# Side-chain swaps in a minibinder against a bacterial DUF3768 protein

The target is a bacterial DUF3768 domain-containing protein.

Target sequence: MLSAEQHPTSGAASANVETQRTLRIRELNDAFRRKLPRTSKGYRLNLTAGVASLGATLVAQLLLSVRSFVHFSPDNDPHGEHDFGAIDQDGTKVFWKIDCYDQWIQFGSPDPTDPSVTTRVMTIMLASEY

Starting binder sequence: NDEFELYIYPIIKTREQHIAYKAQEAAAEPDPLRRARYLDLIELIRAGKLRFVPGERGGIPSLFPTPNISPEEMAAFKRRFLGAAR

Predicted complex (target, then binder):
């Protein structure tokens, strides 16, 4: 017997599946961010030359600020994936961004909800470099 | 910070910058099989078989197959890429 799905109401079921997919992506992005500065297989941390040039002390402070970041809003996070944020560190404006790639970091991830086929890459850059 | 690895990332905004970065990776790669992998990737980009997409909001760029590469050709390339990664 077919269970679970009724085609006349499948639009509501599809929207719920899409919402659960977004929440899963958010959960995985949050898990990565909250591990900073630790990285492991499936995660990569990139600093631009401009951010690296700020010096070890400020970079360390910036990573802690990214780890604790919670200022997501509909304006800066319209899709709810928690994959971007802006931080003002002592007058220096910095962006961080998480992108989901395949295991070789050459192509987009075939499924961002599946850590076994995804490498998450966070890039931290100066706003002036964007 | 003693428990993480940092990578210095050059900003890549254009297809030509992306190709140049992969050529630098090839030149730095001592294993000739892994080096050939980067050169093959550059060839696919130049042939229009892979499309460069710059990153959004400071993200890193992506590559996507185009209609000029068949699914069979793409799968064969990925098999060579995985084999060289061993």

All structures and outcomes here come from computational prediction, not from an assay.

## Trial 1: L6I and I60M

Both swaps sit in binder loops. Leu6 rests against target Leu45 and Leu47, while Ile60 contacts target Tyr101 and Val121 and hydrogen bonds through its backbone to Asp99 and Tyr101.

Predicted binding is improved, and both swaps carry forward. Ile6 and Met60 keep the same partners, so the contacts don't explain the gain.

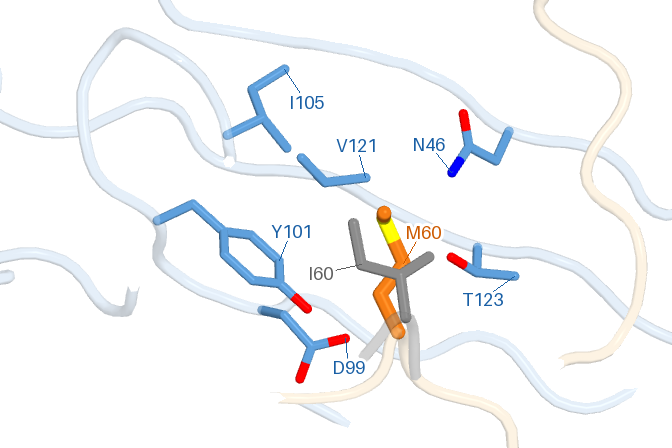
I60M near target Asp99, Tyr101 and Val121, with the old side chain gray, the new one orange and target residues blue. Each close-up shows one of several predicted models, with close polar atoms joined by dashes; the text counts only contacts that most of the models share.

## Trial 2: F4N and F77M

Binder Phe4, in a loop, lies against target Pro37. Phe77, in the binder's third helix, meets target Phe107.

The pair is predicted to boost binding and is kept. Met77 still meets Phe107, while Asn4 hydrogen bonds to target Thr39 through both backbone and side chain. A small amide may suit this target loop better than a ring does, though neither swap is tested alone.

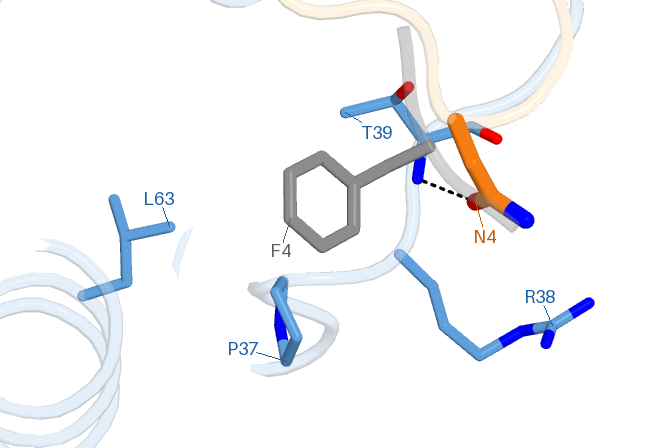
F4N beside target Pro37, Arg38 and Thr39.

## Trial 3: L41H and R57L

Leu41, in the binder's second helix, contacts target Gln106. The binder's loop residue Arg57 forms a salt bridge with target Asp83 and lies against Phe84, Lys97 and Tyr130.

This is a far poorer predicted binder, and it is dropped. The model cannot place it reliably. Leucine cannot form the salt bridge, and histidine adds polarity at a hydrophobic position, so either could be responsible.

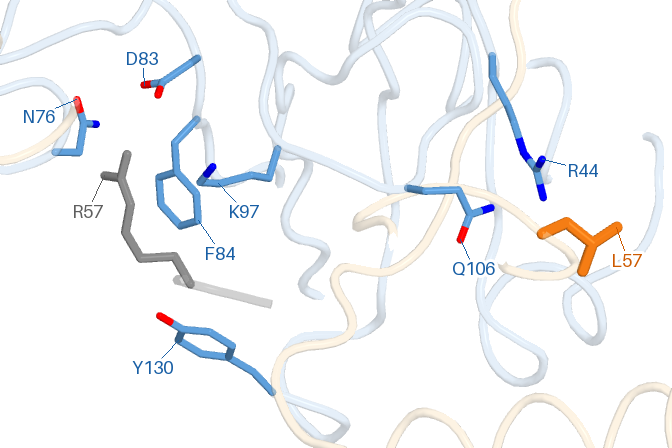
R57L overlaid on the earlier pose, near target Asp83, Phe84 and Lys97.

## Trial 4: I11F, L50V and M60V

The binder's loop residue Ile11 touches target Thr48 and Glu129, and its second-strand Leu50 touches target Phe107. Binder Met60 sits on target Tyr101 and Val121, with backbone bonds to Asp99 and Tyr101.

Predicted binding is sharply reduced, so the best design so far stands. No trustworthy complex emerges. Phenylalanine might crowd its site, or the shorter valines might fall short of their partners.

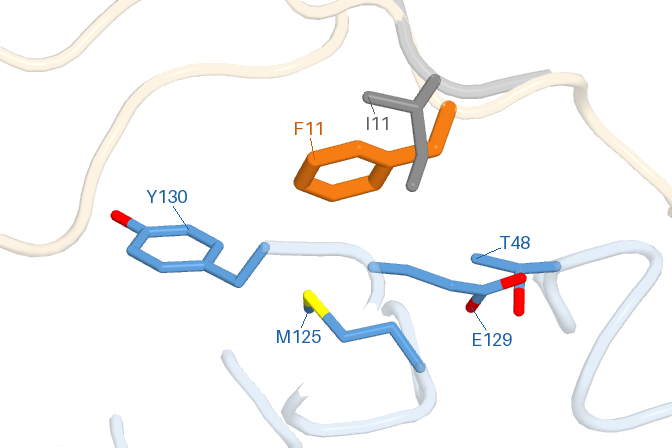
I11F among target Thr48, Met125, Glu129 and Tyr130.

## Trial 5: I11V

This swap trims a carbon from binder Ile11, next to target Thr48 and Glu129.

It is predicted to be neutral, and Ile11 stays. Val11 keeps Thr48 and touches target Met125 in place of Glu129, which suggests that either branched side chain fits.

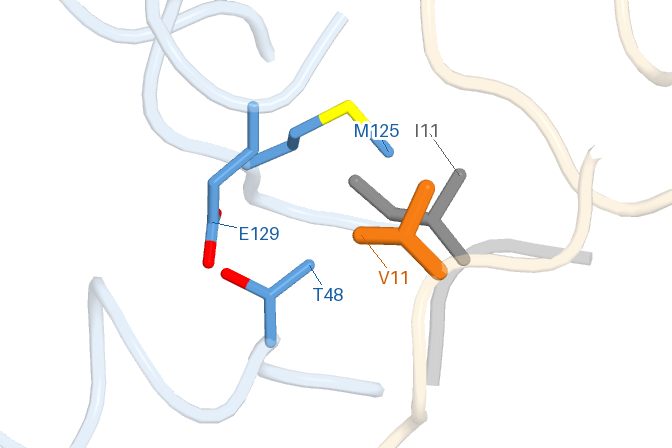
I11V with target Thr48, Met125 and Glu129.

## Trial 6: E3S

Glu3, in the binder's N-terminal loop, only grazes target Thr39 and Ser40.

Predicted binding is essentially unchanged, and the swap is not adopted. Ser3 has no lasting partner, and binder Asn4 loses its backbone-to-backbone bond with Thr39. Neither that particular bond nor the glutamate seems essential.

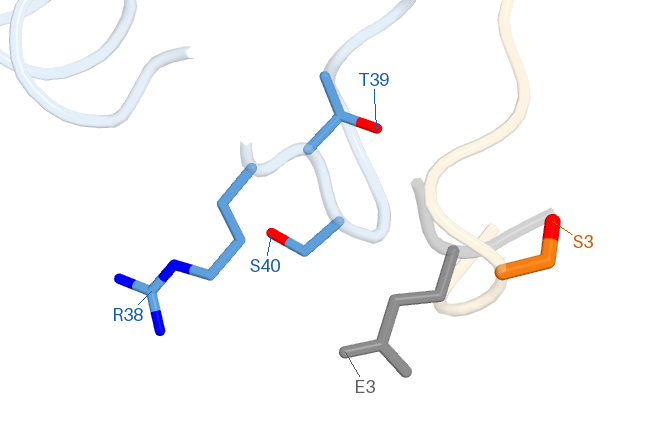
E3S alongside target Arg38, Thr39 and Ser40.

## Trial 7: R57W and G58V

Binder Arg57 pairs with target Asp83 and leans on Phe84, Lys97 and Tyr130. Its loop neighbor Gly58 brushes target Thr123, Met125 and Tyr130.

By the model, the variant is much less likely to bind, and it is discarded. Trp57 only skims target Lys97 and Asp99, Val58 has no stable contact, and the binder shifts. Binder Arg34 and Arg37 gain bonds to target Gln106, and Arg37 a salt bridge to Asp102, but binder Lys22, Leu50 and Met60 lose their respective links to target Gln106, Phe107 and Asp99. Lost charge, added bulk or a stiffer loop could each unseat it.

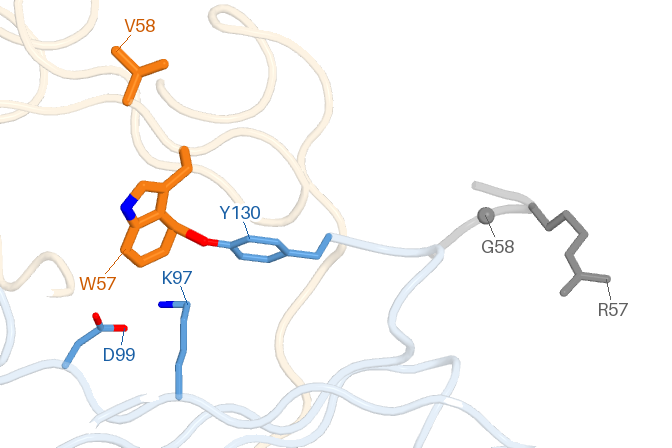
R57W and G58V near target Lys97, Asp99 and Tyr130, with the old binder overlaid on the new pose.

## Trial 8: R57P and F81I

Binder Arg57, the partner of target Asp83, changes along with third-helix Phe81, which contacts target Trp104 and Gln106 and bonds to Trp104 through its backbone.

The swaps are predicted to diminish binding greatly, and neither is kept. The binder's placement is uncertain. Proline removes the charge and restricts the loop, a plausible cause, though losing the Phe81 ring may also matter.

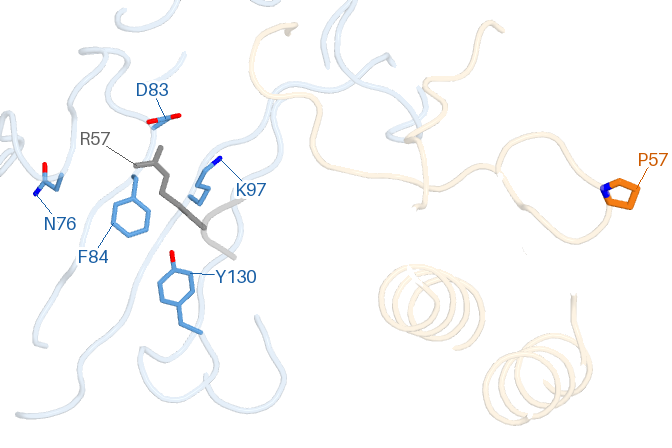
R57P superimposed on the earlier pose, beside target Asp83, Phe84 and Tyr130.

## Trial 9: N4W and Y9M

Binder Asn4 hydrogen bonds to target Thr39. Tyr9, in the binder's first strand, pairs its backbone with target Leu47 and lies across Asn46 and Thr123.

The result is a poorer predicted binder and is set aside. Trp4 trades the Thr39 bonds for contact with target Pro37, while Met9 keeps Leu47 and Asn46 but misses Thr123. Either loss could account for the drop.

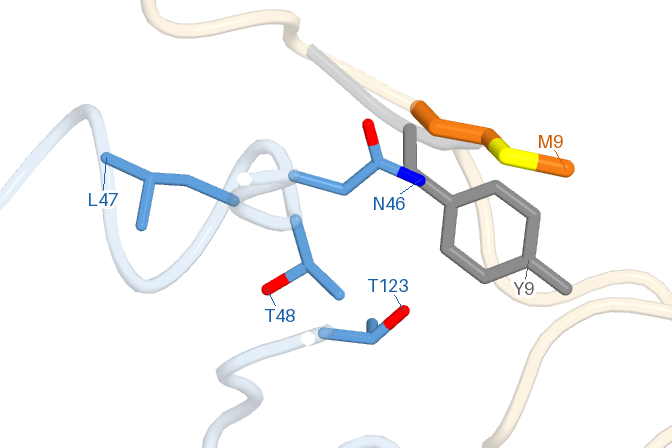
Y9M with target Asn46, Leu47 and Thr123.

## Trial 10: F64E

Phe64, in the binder's third strand, has no consistent contact with the target.

The swap is predicted to be beneficial and joins the best design so far. Glu64 lightly touches target Phe107, and binder Ser62 settles against that ring. The backbone bonds from binder Met60 to target Asp99 and from binder Pro61 to target Tyr101 disappear. These contacts offer no clear explanation; perhaps glutamate simply suits a position facing solvent.

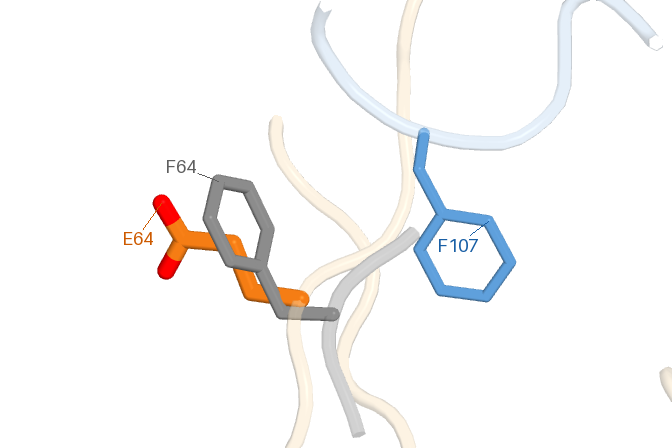
F64E next to target Phe107.

## Trial 11: Y7H and L82E

The binder's first-strand Tyr7 lies along target Arg44 and pairs its backbone with Leu45 and Leu47. Leu82, in the binder's third helix, touches target Trp104.

Predicted binding stays about the same, and neither swap carries forward. His7 and Glu82 preserve those contacts, suggesting that another ring can serve at position 7 and that position 82 need not be hydrophobic.

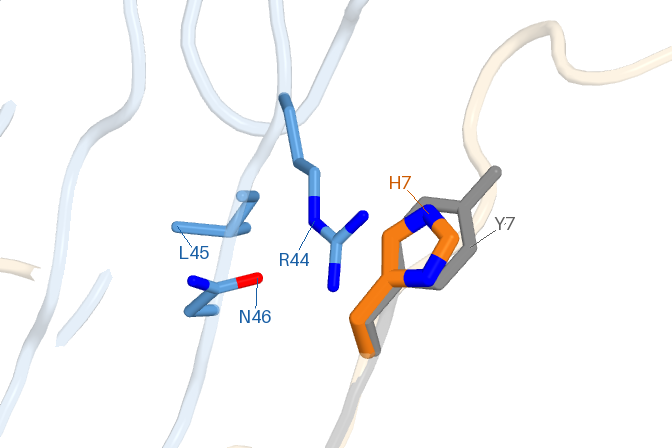
Y7H beside target Arg44, Leu45 and Asn46.

## Trial 12: R37F, M77F and L82A

Arg37, in the binder's second helix, only just reaches target Trp104. In its third helix, Met77 contacts target Phe107 and Leu82 contacts Trp104.

This is a better predicted binder and becomes the best design so far. Phe37 nestles against target Trp104 and Gln106, while the restored Phe77 has no regular partner and Ala82 merely grazes Trp104. Binder Lys78 now meets Trp104, and binder Ala85 and the Arg86 backbone engage target Gln103. Binder Met60 lets go of target Ile105 and Val121, as Ser62 does of Phe107. Closer packing around Trp104 may outweigh those losses, but no single swap can take the credit.

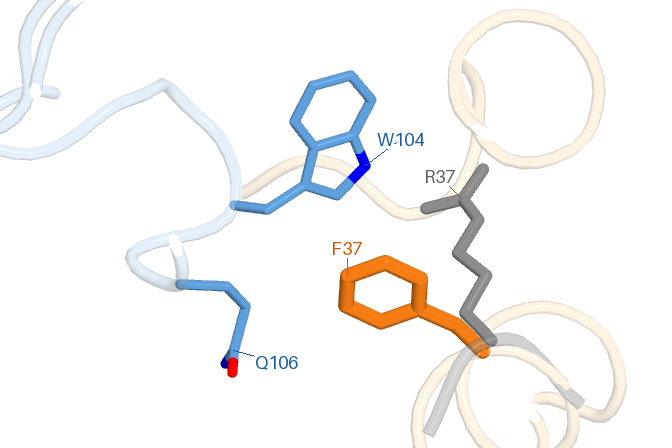
R37F with target Trp104 and Gln106.

## Trial 13: Y9M, L50M and K78F

On the binder's strands, Tyr9 spans target Asn46 and Thr123, and Leu50 meets target Phe107. Its third-helix Lys78 rests on target Trp104.

Together the swaps are predicted to be deleterious, and none is retained. Met50 keeps Phe107 and Phe78 reaches both Trp104 and Phe107, while binder Met60 regains target Val121. Met9 holds its backbone pairing but loses Thr123, as in trial 9, making it a likely though unproven cause.

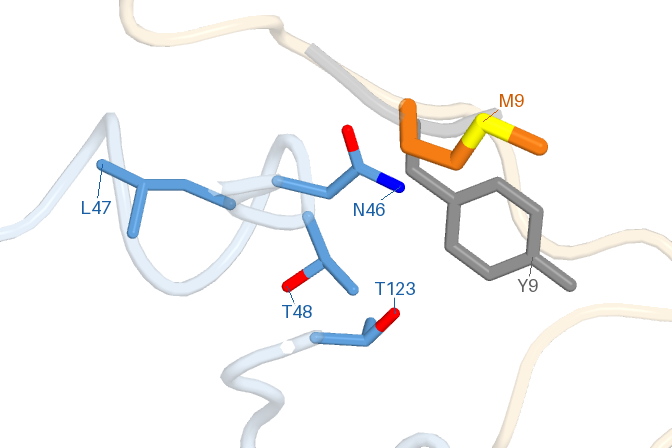
Y9M near target Asn46, Thr48 and Thr123.

## Trial 14: Y7F and K13R

Binder Tyr7 lies against target Arg44, and the binder's loop residue Lys13 makes glancing contact with target Glu129 and Tyr130.

By the model, this variant is about as likely to bind, so the best design so far stays. Phe7 keeps Arg44 and the strand pairing, implying that the hydroxyl is dispensable. Arg13 adds a hydrogen bond to the Glu129 backbone without evident benefit.

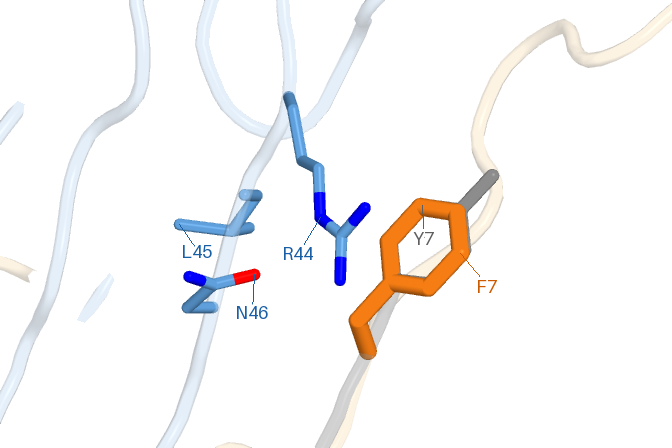
Y7F alongside target Arg44, Leu45 and Asn46.

## Trial 15: Y7T and G59E

Binder Tyr7 gives up the ring that contacts target Arg44. Gly59, a binder loop residue that skims target Lys97, Asp99 and Thr123, gains an acidic side chain.

Predicted binding is reduced, and both swaps are dropped. Thr7 maintains the strand pairing but loses Arg44, and Glu59 presses its negative charge close to that of Asp99. Binder Tyr9 also loses Thr123, although binder Arg57 gains a bond to target Tyr130 and binder Ser62 regains Phe107. Charge repulsion and lost ring packing are both plausible causes.

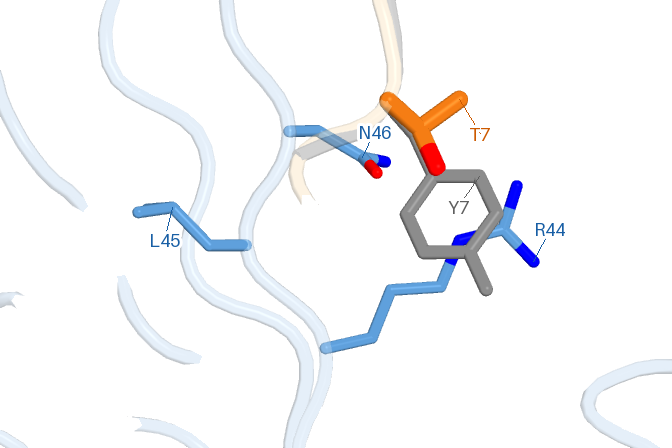
Y7T with target Arg44, Leu45 and Asn46.

## Trial 16: N4L, F37Y and A85L

Binder Asn4 bonds to target Thr39, and binder Phe37 sits against target Trp104 and Gln106. Ala85, in the binder's tail, touches target Gln103 and Trp104.

The combination is predicted to diminish binding and is not kept. Leu4 contacts target Pro37 instead of Thr39, which now bonds to the backbone of binder Glu3. Tyr37 and Leu85 keep their partners and binder Ser62 regains target Phe107, but binder Lys78 and Phe81 lose links to Trp104, as Arg86 does to Gln103. The cost may come from removing the amide at position 4 or from crowding near Trp104.

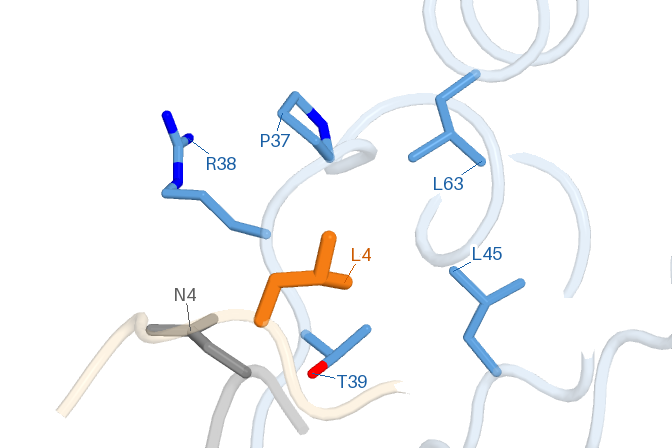
N4L near target Pro37, Arg38 and Thr39.

## Trial 17: N4L, I8L and L63P

The binder's Asn4 bonds to target Thr39, and its first-strand Ile8 touches target Ala49. Its third-strand Leu63 pairs backbones with target Gln106 and contacts Phe107.

Predicted binding is greatly reduced, and the variant is rejected. There is no dependable structure to inspect. Proline lacks the backbone NH used in strand pairing, so L63P is a natural suspect, but the other swaps may contribute.

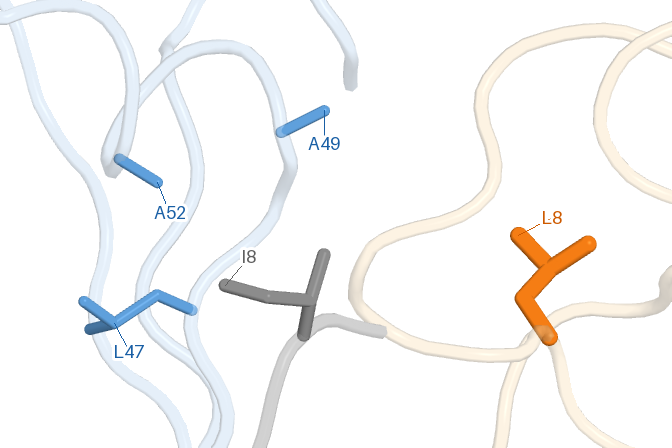
I8L overlaid on the earlier pose, with target Leu47, Ala49 and Ala52.

## What this target wants from a binder

The overall best is the design from trial 12, a far better predicted binder than the start, with a confidently modelled interface. It carries F4N, L6I, R37F, I60M, F64E and L82A, with position 77 back at phenylalanine.

Final sequence: NDENEIYIYPIIKTREQHIAYKAQEAAAEPDPLRRAFYLDLIELIRAGKLRFVPGERGGMPSLEPTPNISPEEMAAFKRRFAGAAR

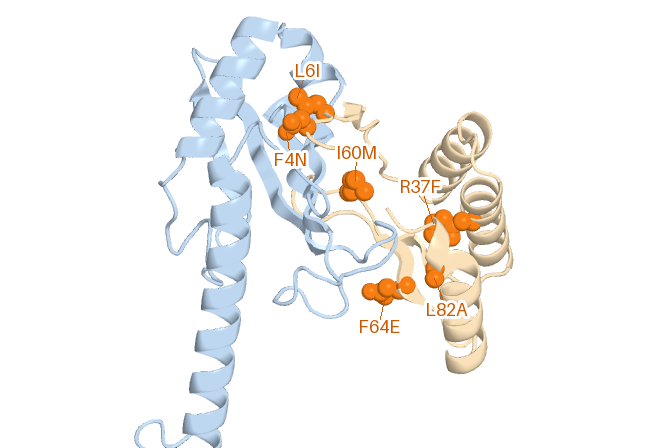
The final complex, with the target pale blue, the binder pale orange and side chains that differ from the start as orange spheres.

The predictions favor a binder strand paired with target Leu45 and Leu47. Along that stretch of the binder, they favor a branched hydrophobic residue at 6, a ring at 7 against target Arg44, a tyrosine at 9 reaching target Thr123, and isoleucine or valine at 11. At binder position 4, designs with asparagine bonded to target Thr39 fare better than those with hydrophobic residues.

Around target Trp104, Gln106 and Phe107, they favor hydrophobic packing from binder Phe37, Leu41, Leu50, Leu63 and Met74, backed by backbone bonds from Leu63 and Phe81. Binder Met60 covers target Tyr101, and glutamate is preferred to phenylalanine at the peripheral position 64.

Binder Arg57, which ends up against target Phe84 and Lys97 and bonded to the Asn76 backbone, looks worth keeping: every variant without it is a far poorer predicted binder. The predictions also argue against an acid beside target Asp99 and proline in a pairing strand. Most of these preferences come from combined swaps, so they remain inferences about individual positions.